Q: The target is S-adenosylmethionine decarboxylase proenzyme from Bacillales: MMEEYSTFGRHCAVDAWGIDFELINDAEFLKSRMVEAAEKSGAHVLSVQYKQFEPQGATVLVLLSESHLSIHTYPEKGFAALDCYTCGDTVDPEVAINYLLGILKPETAYPKLLKRGEGPIEIIR

The starting nanobody is: QLQLQESGPGLVKPSETLSLTCTVSGGDSSLLLFYWGWIRQPPGKGLEWIGHILVGQDPRYNPSLENRVTISVDTSKNQFSLKLSSVTAADTAVYYCARSLVINRRRFGESIDYRGQGTLVTVSS

This is the structural model for those sequences.
């Protein structure tokens, strides 16, 4: 019997400030690091879309078997918005985000973790 | 509610190693995504940053102590630790473990959102 149609998931969102302009204005660099982060978490990468914006900024969206990992950057503000959503309880979205924080080395990071799919959305941390 | 609790010997002989553990409990007590660190307050003096760590990354230490200090994390026990070697009477202080949003040592104390109650360590014969 397959698992009871579980809709459980965890969603980690992080606003990170004080990041070097050059790190977050490089979509190719970010794409490579995002794939590494997903793999470190045990997630399976299906595809990646990414865009280097003019005059600056980048977006990377990593599609996972377990859902997604994404980043949106504002290099002129030293800011990146990160999020990772994973279905089930075998892949922890915080692992991927923590890896990226180690690379980006923001001055300040504001995380929230949500539990989803089992009643009202709950903020865990 | 997240709680941090210091533990370890309150009396250490000169030239020996001071060893403290911080146990993190309550809430969803994952150590990921935050900076975990140690600060101390010598008698009659201000707070001094010792060092901090993001899980999975090399720790950062106060340069005045870096030759004698080790901070480590045990994620399986939700603990992180401090070892300070070759202690002298100058290392007598109240030691606190803390969680912070900030990697920059100058602002570590300003962004502490959880701190232990502190434990006095006396270095004495």
């Amino acid at each position: 019997m397959m698992e009871e149609y579980s809709t459980f998931g965890r969603h980690c969102a992080v606003d990170a400030w004080g990041i070097d302009f050059e790190l977050i204005n490089d979509a190719e660099f970010l794409k490579s690091r995002m794939v590494e982060a997903a793999e470190k978490s045990g997630a399976h990468v299906l595809s990646v879309q990414y865009k280097q914006f003019e005059p600056q900024g980048a977006t990377v969206l990593v599609l996972l078997s377990e859902s997604h990992l994404s980043i949106h950057t504002y290099p002129e503000k030293g800011f990146a918005a990160l999020d990772c959503y994973t279905c089930g309880d075998t892949v922890d979205p915080e692992v991927a985000i923590n890896y990226l924080l180690g690379i980006l080395k923001p001055e300040t990071a504001y995380p929230k973790l949500l539990k989803r799919g089992e009643g009202p959305i709950e903020i865990i941390r | 509610q997240l709680q941090l609790q210091e533990s370890g010997p309150g009396l250490v002989k000169p030239s020996e190693t001071l060893s403290l553990t911080c146990t993190v409990s309550g809430g969803d007590s994952s150590l990921l995504l935050f900076y975990w660190g140690w600060i101390r307050q010598p008698p009659g003096k201000g707070l001094e940053w010792i060092g901090h760590i993001l899980v999975g990354q090399d720790p950062r230490y106060n340069p005045s102590l870096e030759n004698r200090v080790t901070i480590s994390v045990d994620t399986s026990k939700n603990q992180f630790s401090l070892k300070l070697s070759s202690v002298t009477a100058a290392d007598t202080a109240v030691y606190y473990c803390a969680r912070s949003l900030v990697i920059n040592r100058r602002r570590f104390g300003e962004s502490i959102d959880y701190r232990g109650q502190g434990t006095l360590v006396t270095v004495s014969s």

A: Every structure here, and every gain, loss or tie, is computed rather than measured.

Q: With each chain numbered sequentially, is changing the binder's leucine 33 to aspartate predicted to make it bind more strongly?

A: No, it appears to bind far more weakly. Leu33 rests against the target's Glu94, Ile97, Asn98 and Pro111, while the variant has no reliable pose. A negative charge probably suits neither the nonpolar residues nor Glu94.

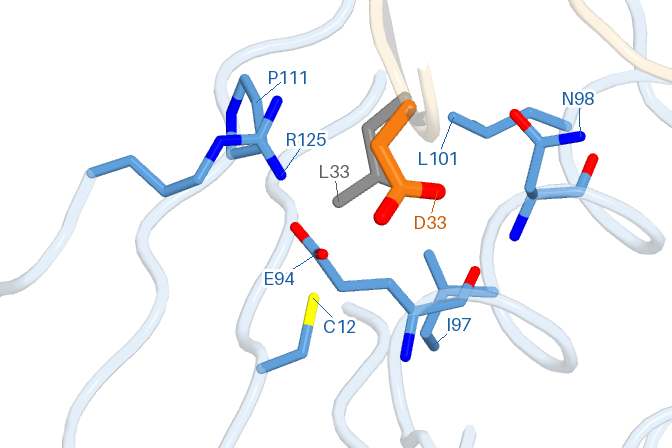
Leucine 33 to aspartate is overlaid on the earlier pose near target Glu94, Ile97 and Pro111, with the old side chain gray, the new orange and target residues blue. Throughout, dashed lines are the polar contacts of just the one model drawn; the text counts only contacts that most of the models share.

Q: Does changing aspartate 28 to threonine, serine 30 to alanine, leucine 32 to isoleucine and phenylalanine 34 to leucine improve binding, or is it a liability?

A: It's a large predicted liability. All four original residues contact the target's Arg125, and this candidate cannot be placed with confidence. No single change can be blamed.

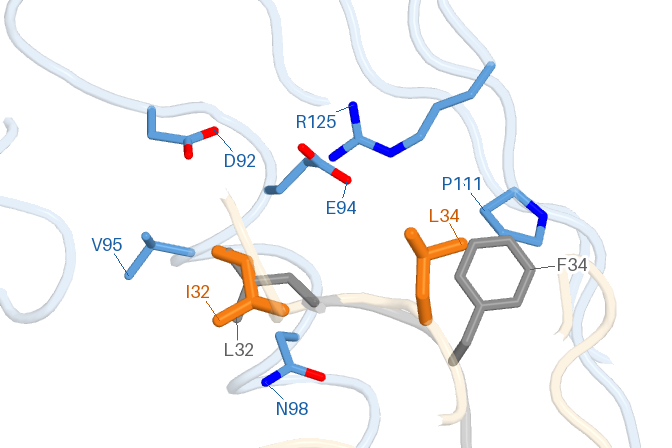
Leucine 32 to isoleucine and phenylalanine 34 to leucine are shown near target Val95, Pro111 and Arg125.

Q: How does binding compare after changing serine 30 to aspartate, leucine 33 to phenylalanine, valine 102 to tyrosine and isoleucine 103 to tyrosine?

A: It is modelled as much weaker, with no dependable pose. The binder's Val102 and Ile103 originally lie against target Thr108 and Glu107. Three new aromatic rings may crowd the interface.

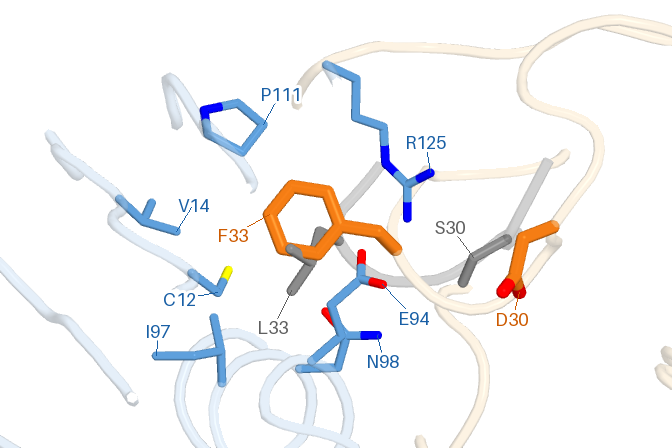
Leucine 33 to phenylalanine and serine 30 to aspartate appear with target Glu94, Ile97 and Arg125.

Q: Where does a candidate with serine 30 to arginine, leucine 32 to valine, tyrosine 35 to asparagine and isoleucine 103 to methionine land?

A: Far below the start in the predictions. The original residues reach the target's helix, Arg125 and Glu107, with binder Tyr35 only grazing the surface. Without a trustworthy new pose, the cause stays open.

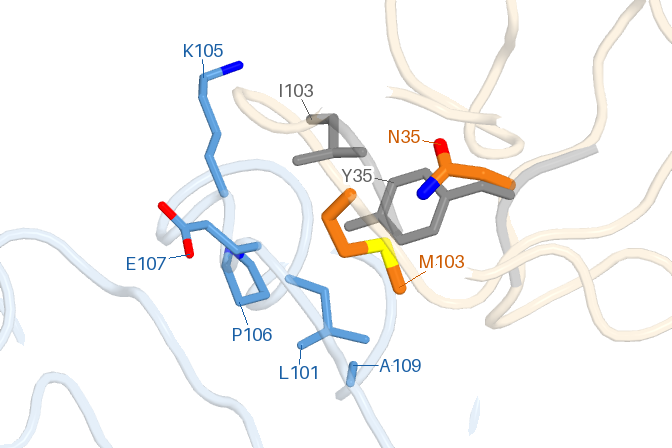
Isoleucine 103 to methionine and tyrosine 35 to asparagine are shown with target Leu101, Pro106 and Glu107.

Q: Does leucine 32 to glutamate improve recognition of the target?

A: No, predicted recognition worsens sharply, and the pose becomes uncertain. Leu32 covers the target's Glu94, Val95 and Asn98, so glutamate probably trades nonpolar packing for repulsion from Glu94.

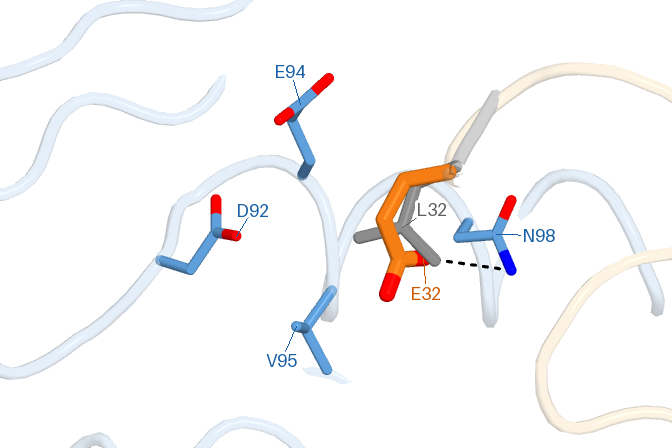
Leucine 32 to glutamate is shown beside target Asp92, Glu94, Val95 and Asn98.

Q: Do leucine 54 to phenylalanine and leucine 101 to asparagine weaken or strengthen binding?

A: They strengthen predicted binding, and both carry forward. Phe54 keeps contact with target Asn98 and Leu101 and extends to Gly102. The binder's Asn101 retains a backbone pairing with target Ala109 and adds another hydrogen bond to it. Binder Gln57 gains a hydrogen bond to target Lys105, while binder Ile103 loses its own to Glu107.

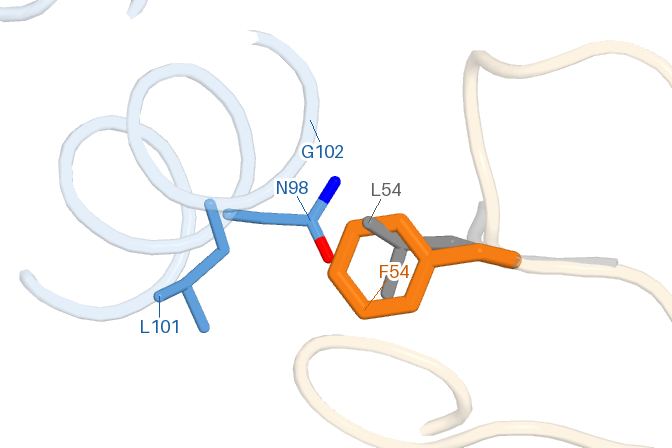
Leucine 54 to phenylalanine is shown with target Asn98, Leu101 and Gly102.

Q: Is the asparagine 104 to aspartate candidate predicted to bind more strongly?

A: No, it appears comparable and is not kept. Neither side chain holds a steady target contact in this design.

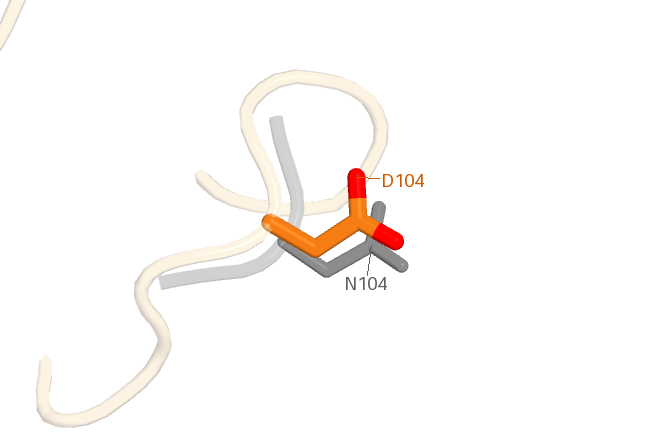
Asparagine 104 to aspartate is shown with no target residue close enough to draw.

Q: Is combining aspartate 28 to serine, leucine 33 to phenylalanine, phenylalanine 34 to leucine and valine 55 to alanine an improvement or a liability?

A: A large predicted liability, leaving no credible pose. The original residues touch the target's Ile124, Pro111, Arg125 and helix. Crowding at binder position 33 is again plausible, but not isolated.

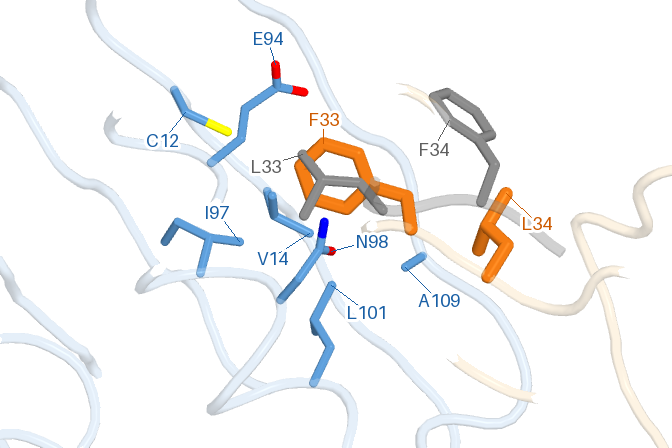
Leucine 33 to phenylalanine and phenylalanine 34 to leucine appear near target Glu94, Ile97 and Asn98.

Q: How does phenylalanine 34 to alanine compare with the best design so far?

A: It is expected to bind about equally, so Phe34 stays. The ring lies against target Pro111 and Arg125, whereas alanine only brushes Arg125. New contacts, including a salt bridge from binder Asp28 to Arg125, may offset the loss.

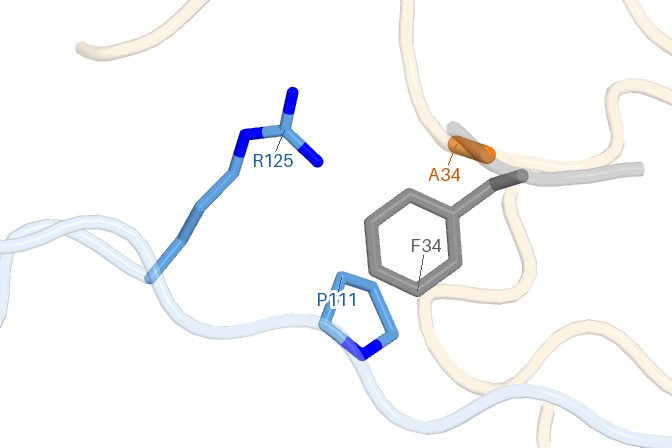
Phenylalanine 34 to alanine is shown beside target Pro111 and Arg125.

Q: Where does leucine 33 to valine with asparagine 101 to leucine land?

A: Far below the best design so far, by prediction. Valine keeps leucine's contacts, but binder position 101 loses its hydrogen bonding to target Ala109. That loss may matter in this setting, though the two changes are not separated.

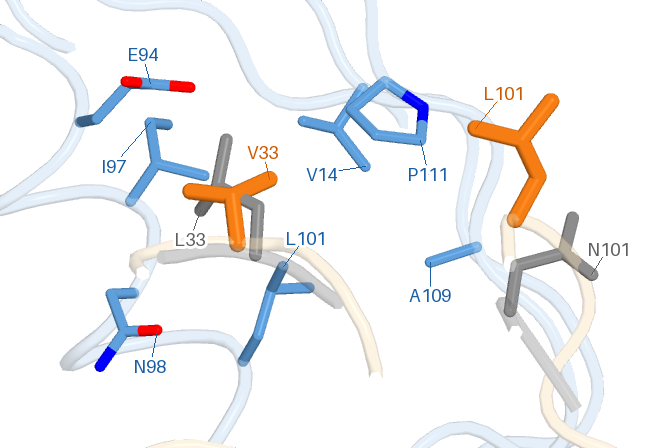
Leucine 33 to valine and asparagine 101 to leucine appear with target Ile97, Ala109 and Pro111.

Q: Does phenylalanine 54 to isoleucine improve recognition?

A: No, computed recognition is much worse. The ring spans target Asn98, Leu101 and Gly102, while isoleucine scarcely reaches Asn98, and binder Gln57 loses its bond to Lys105. A broad ring probably covers this helix better than a shorter, branched side chain.

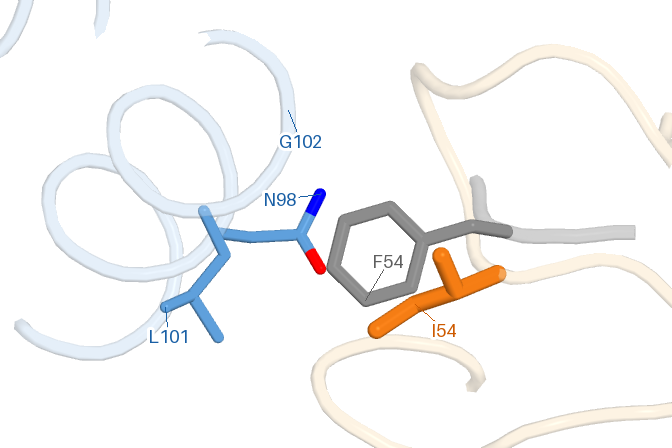
Phenylalanine 54 to isoleucine is shown with target Asn98, Leu101 and Gly102.

Q: Do leucine 33 to valine, phenylalanine 34 to alanine, arginine 60 to isoleucine and asparagine 101 to leucine together weaken or strengthen binding?

A: They strengthen modelled binding, and all four carry forward. Val33 keeps its contacts, Ala34 gives up the ring's, and position 60 has no steady contact before or after. The binder's residue 101 moves from target Ala109 to Arg125, its Ile103 takes over the backbone pairing with Ala109, and its Asp28 gains a salt bridge to Arg125.

Three of these changes appear in earlier neutral or much poorer candidates, so context matters. Removing the ring may make room for the binder's Leu101 beside Arg125, though Ile60 could also contribute.

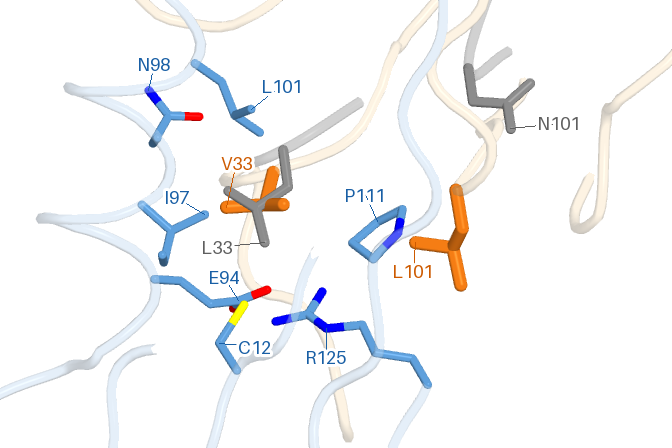
Leucine 33 to valine and asparagine 101 to leucine appear with target Ile97, Pro111 and Arg125.

Q: Is glycine 109 to leucine predicted to give stronger binding?

A: Yes, it appears to bind more strongly and becomes the best design so far. Neither residue steadily touches the target, so the contacts don't explain the gain.

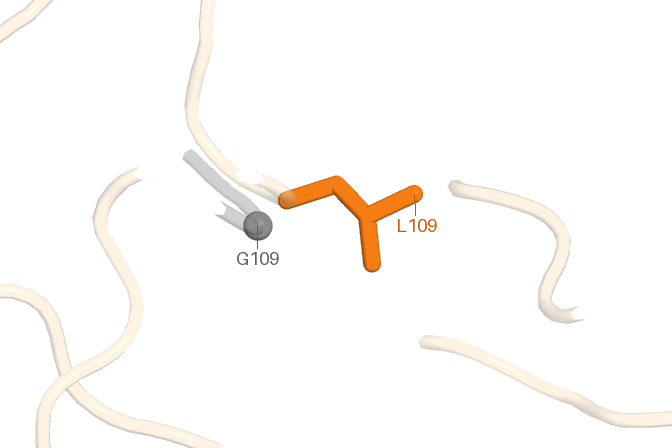
Glycine 109 to leucine is shown with no target residue near enough to draw.

Q: Do valine 33 to leucine and phenylalanine 54 to leucine help, or are they a liability?

A: They're a predicted liability. Position 33 keeps the same partners, but position 54 loses target Leu101, and binder Gln57 loses its bond to target Lys105. This fits a preference for the ring, without clearing the other change.

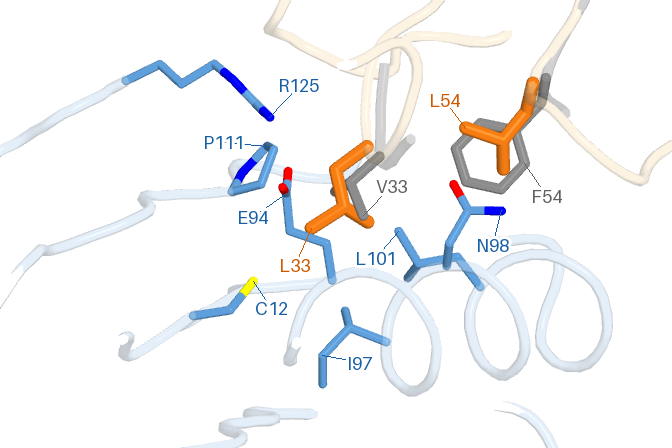
Valine 33 to leucine and phenylalanine 54 to leucine are shown near target Ile97, Asn98 and Leu101.

Q: How does isoleucine 103 to leucine compare with the best design so far?

A: It is predicted to bind more tightly and is kept. Both residues lie against target Ala109 and pair with its backbone, so the contacts don't distinguish them. Moving the side chain's branch away from the backbone may ease the fit.

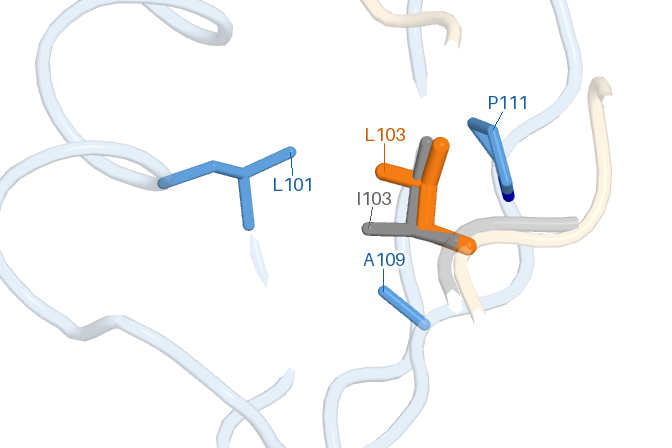
Isoleucine 103 to leucine is shown with target Leu101, Ala109 and Pro111.

Q: Where does valine 33 to leucine with leucine 103 to isoleucine land?

A: Far below the best design so far, as computed. Both positions keep their partners, and Ile103 even adds target Pro111, though binder Asn104 leaves target Thr108. The direction agrees with the previous candidate, but the contacts hardly explain the size.

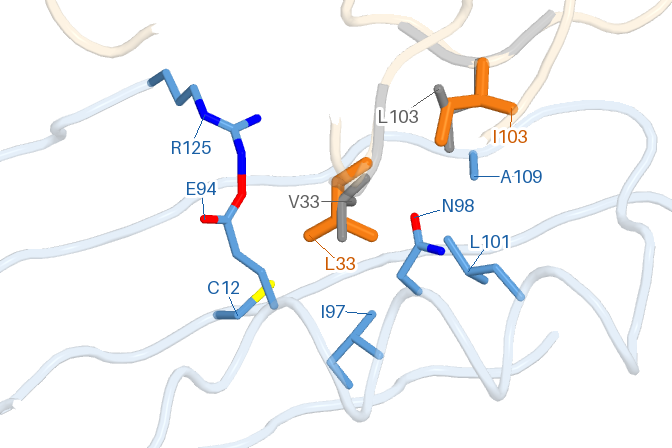
Valine 33 to leucine and leucine 103 to isoleucine appear near target Ile97, Asn98 and Ala109.

Q: Do leucine 103 to asparagine and arginine 106 to histidine improve recognition?

A: No, predicted recognition falls steeply. Position 103 loses its packing and backbone bond with target Ala109, and position 106 its salt bridge with target Glu107. Binder Arg105 also loses its backbone pairing with Glu107, suggesting that the loop loosens from this strand.

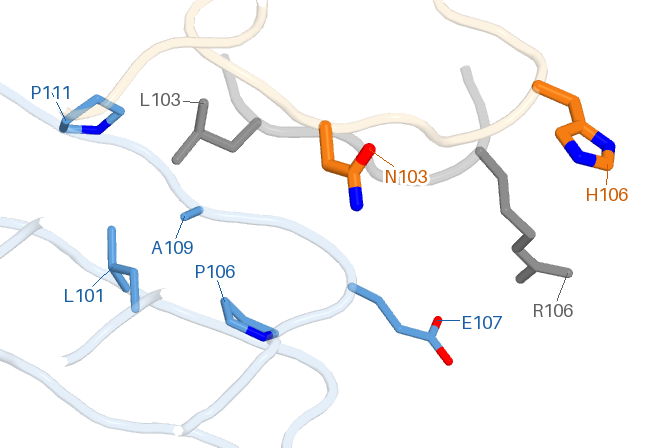
Leucine 103 to asparagine and arginine 106 to histidine are shown with target Pro106, Glu107 and Ala109.

Q: Do leucine 32 to phenylalanine and arginine 105 to glutamate weaken or strengthen binding?

A: They weaken predicted binding. Phe32 keeps the helix contacts and adds a backbone hydrogen bond to target Arg125. Glu105, however, loses arginine's backbone pairing with target Glu107 and only skims it, plausibly because like charges repel.

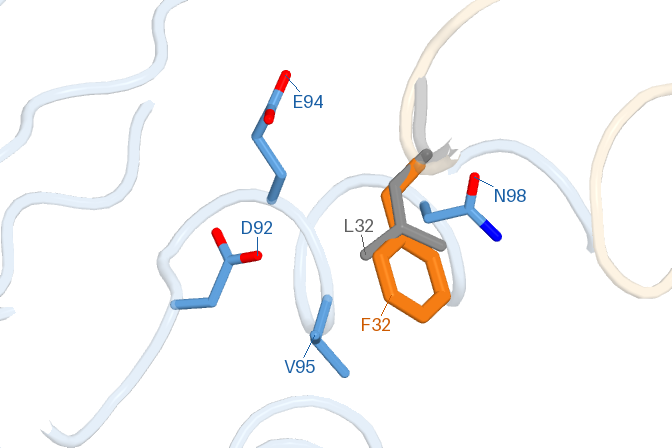
Leucine 32 to phenylalanine is shown beside target Glu94, Val95 and Asn98.

Q: Which design is best overall?

A: The candidate that introduces isoleucine 103 to leucine, predicted to be far better than the start, with a confidently modelled interface. It differs from the start in having Val33, Ala34, Phe54, Ile60, Leu103 and Leu109.

Its sequence is: QLQLQESGPGLVKPSETLSLTCTVSGGDSSLLVAYWGWIRQPPGKGLEWIGHIFVGQDPIYNPSLENRVTISVDTSKNQFSLKLSSVTAADTAVYYCARSLVLNRRRFLESIDYRGQGTLVTVSS

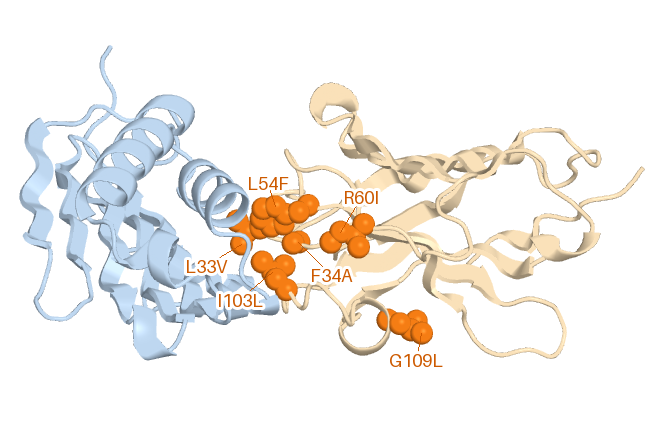
The whole complex shows the target in pale blue and the binder in pale orange, with side chains that differ from the start as orange spheres.

Q: What does this target want from a binder?

A: Along the target's helix from Glu94 to Gly102, the predictions favor nonpolar cover: leucine at binder position 32, a compact aliphatic residue at 33 and phenylalanine at 54. Valine at 33 and leucine at 101 fare well when accompanied by Ala34 and Ile60.

Along the target's strand from Glu107 to Tyr110, they favor backbone pairing through the binder's Leu103 and Arg105, with Val102 against Tyr110. Opposite charges meet where binder Arg106 faces target Glu107 and binder Asp28 faces target Arg125. Leucine at binder position 109 is also favored, despite lacking a steady contact.

They disfavor acidic residues at 32 or 33 and isoleucine at 54. On the weaker evidence of combined changes, they also argue against phenylalanine at 33, asparagine at 103, glutamate at 105 and histidine at 106.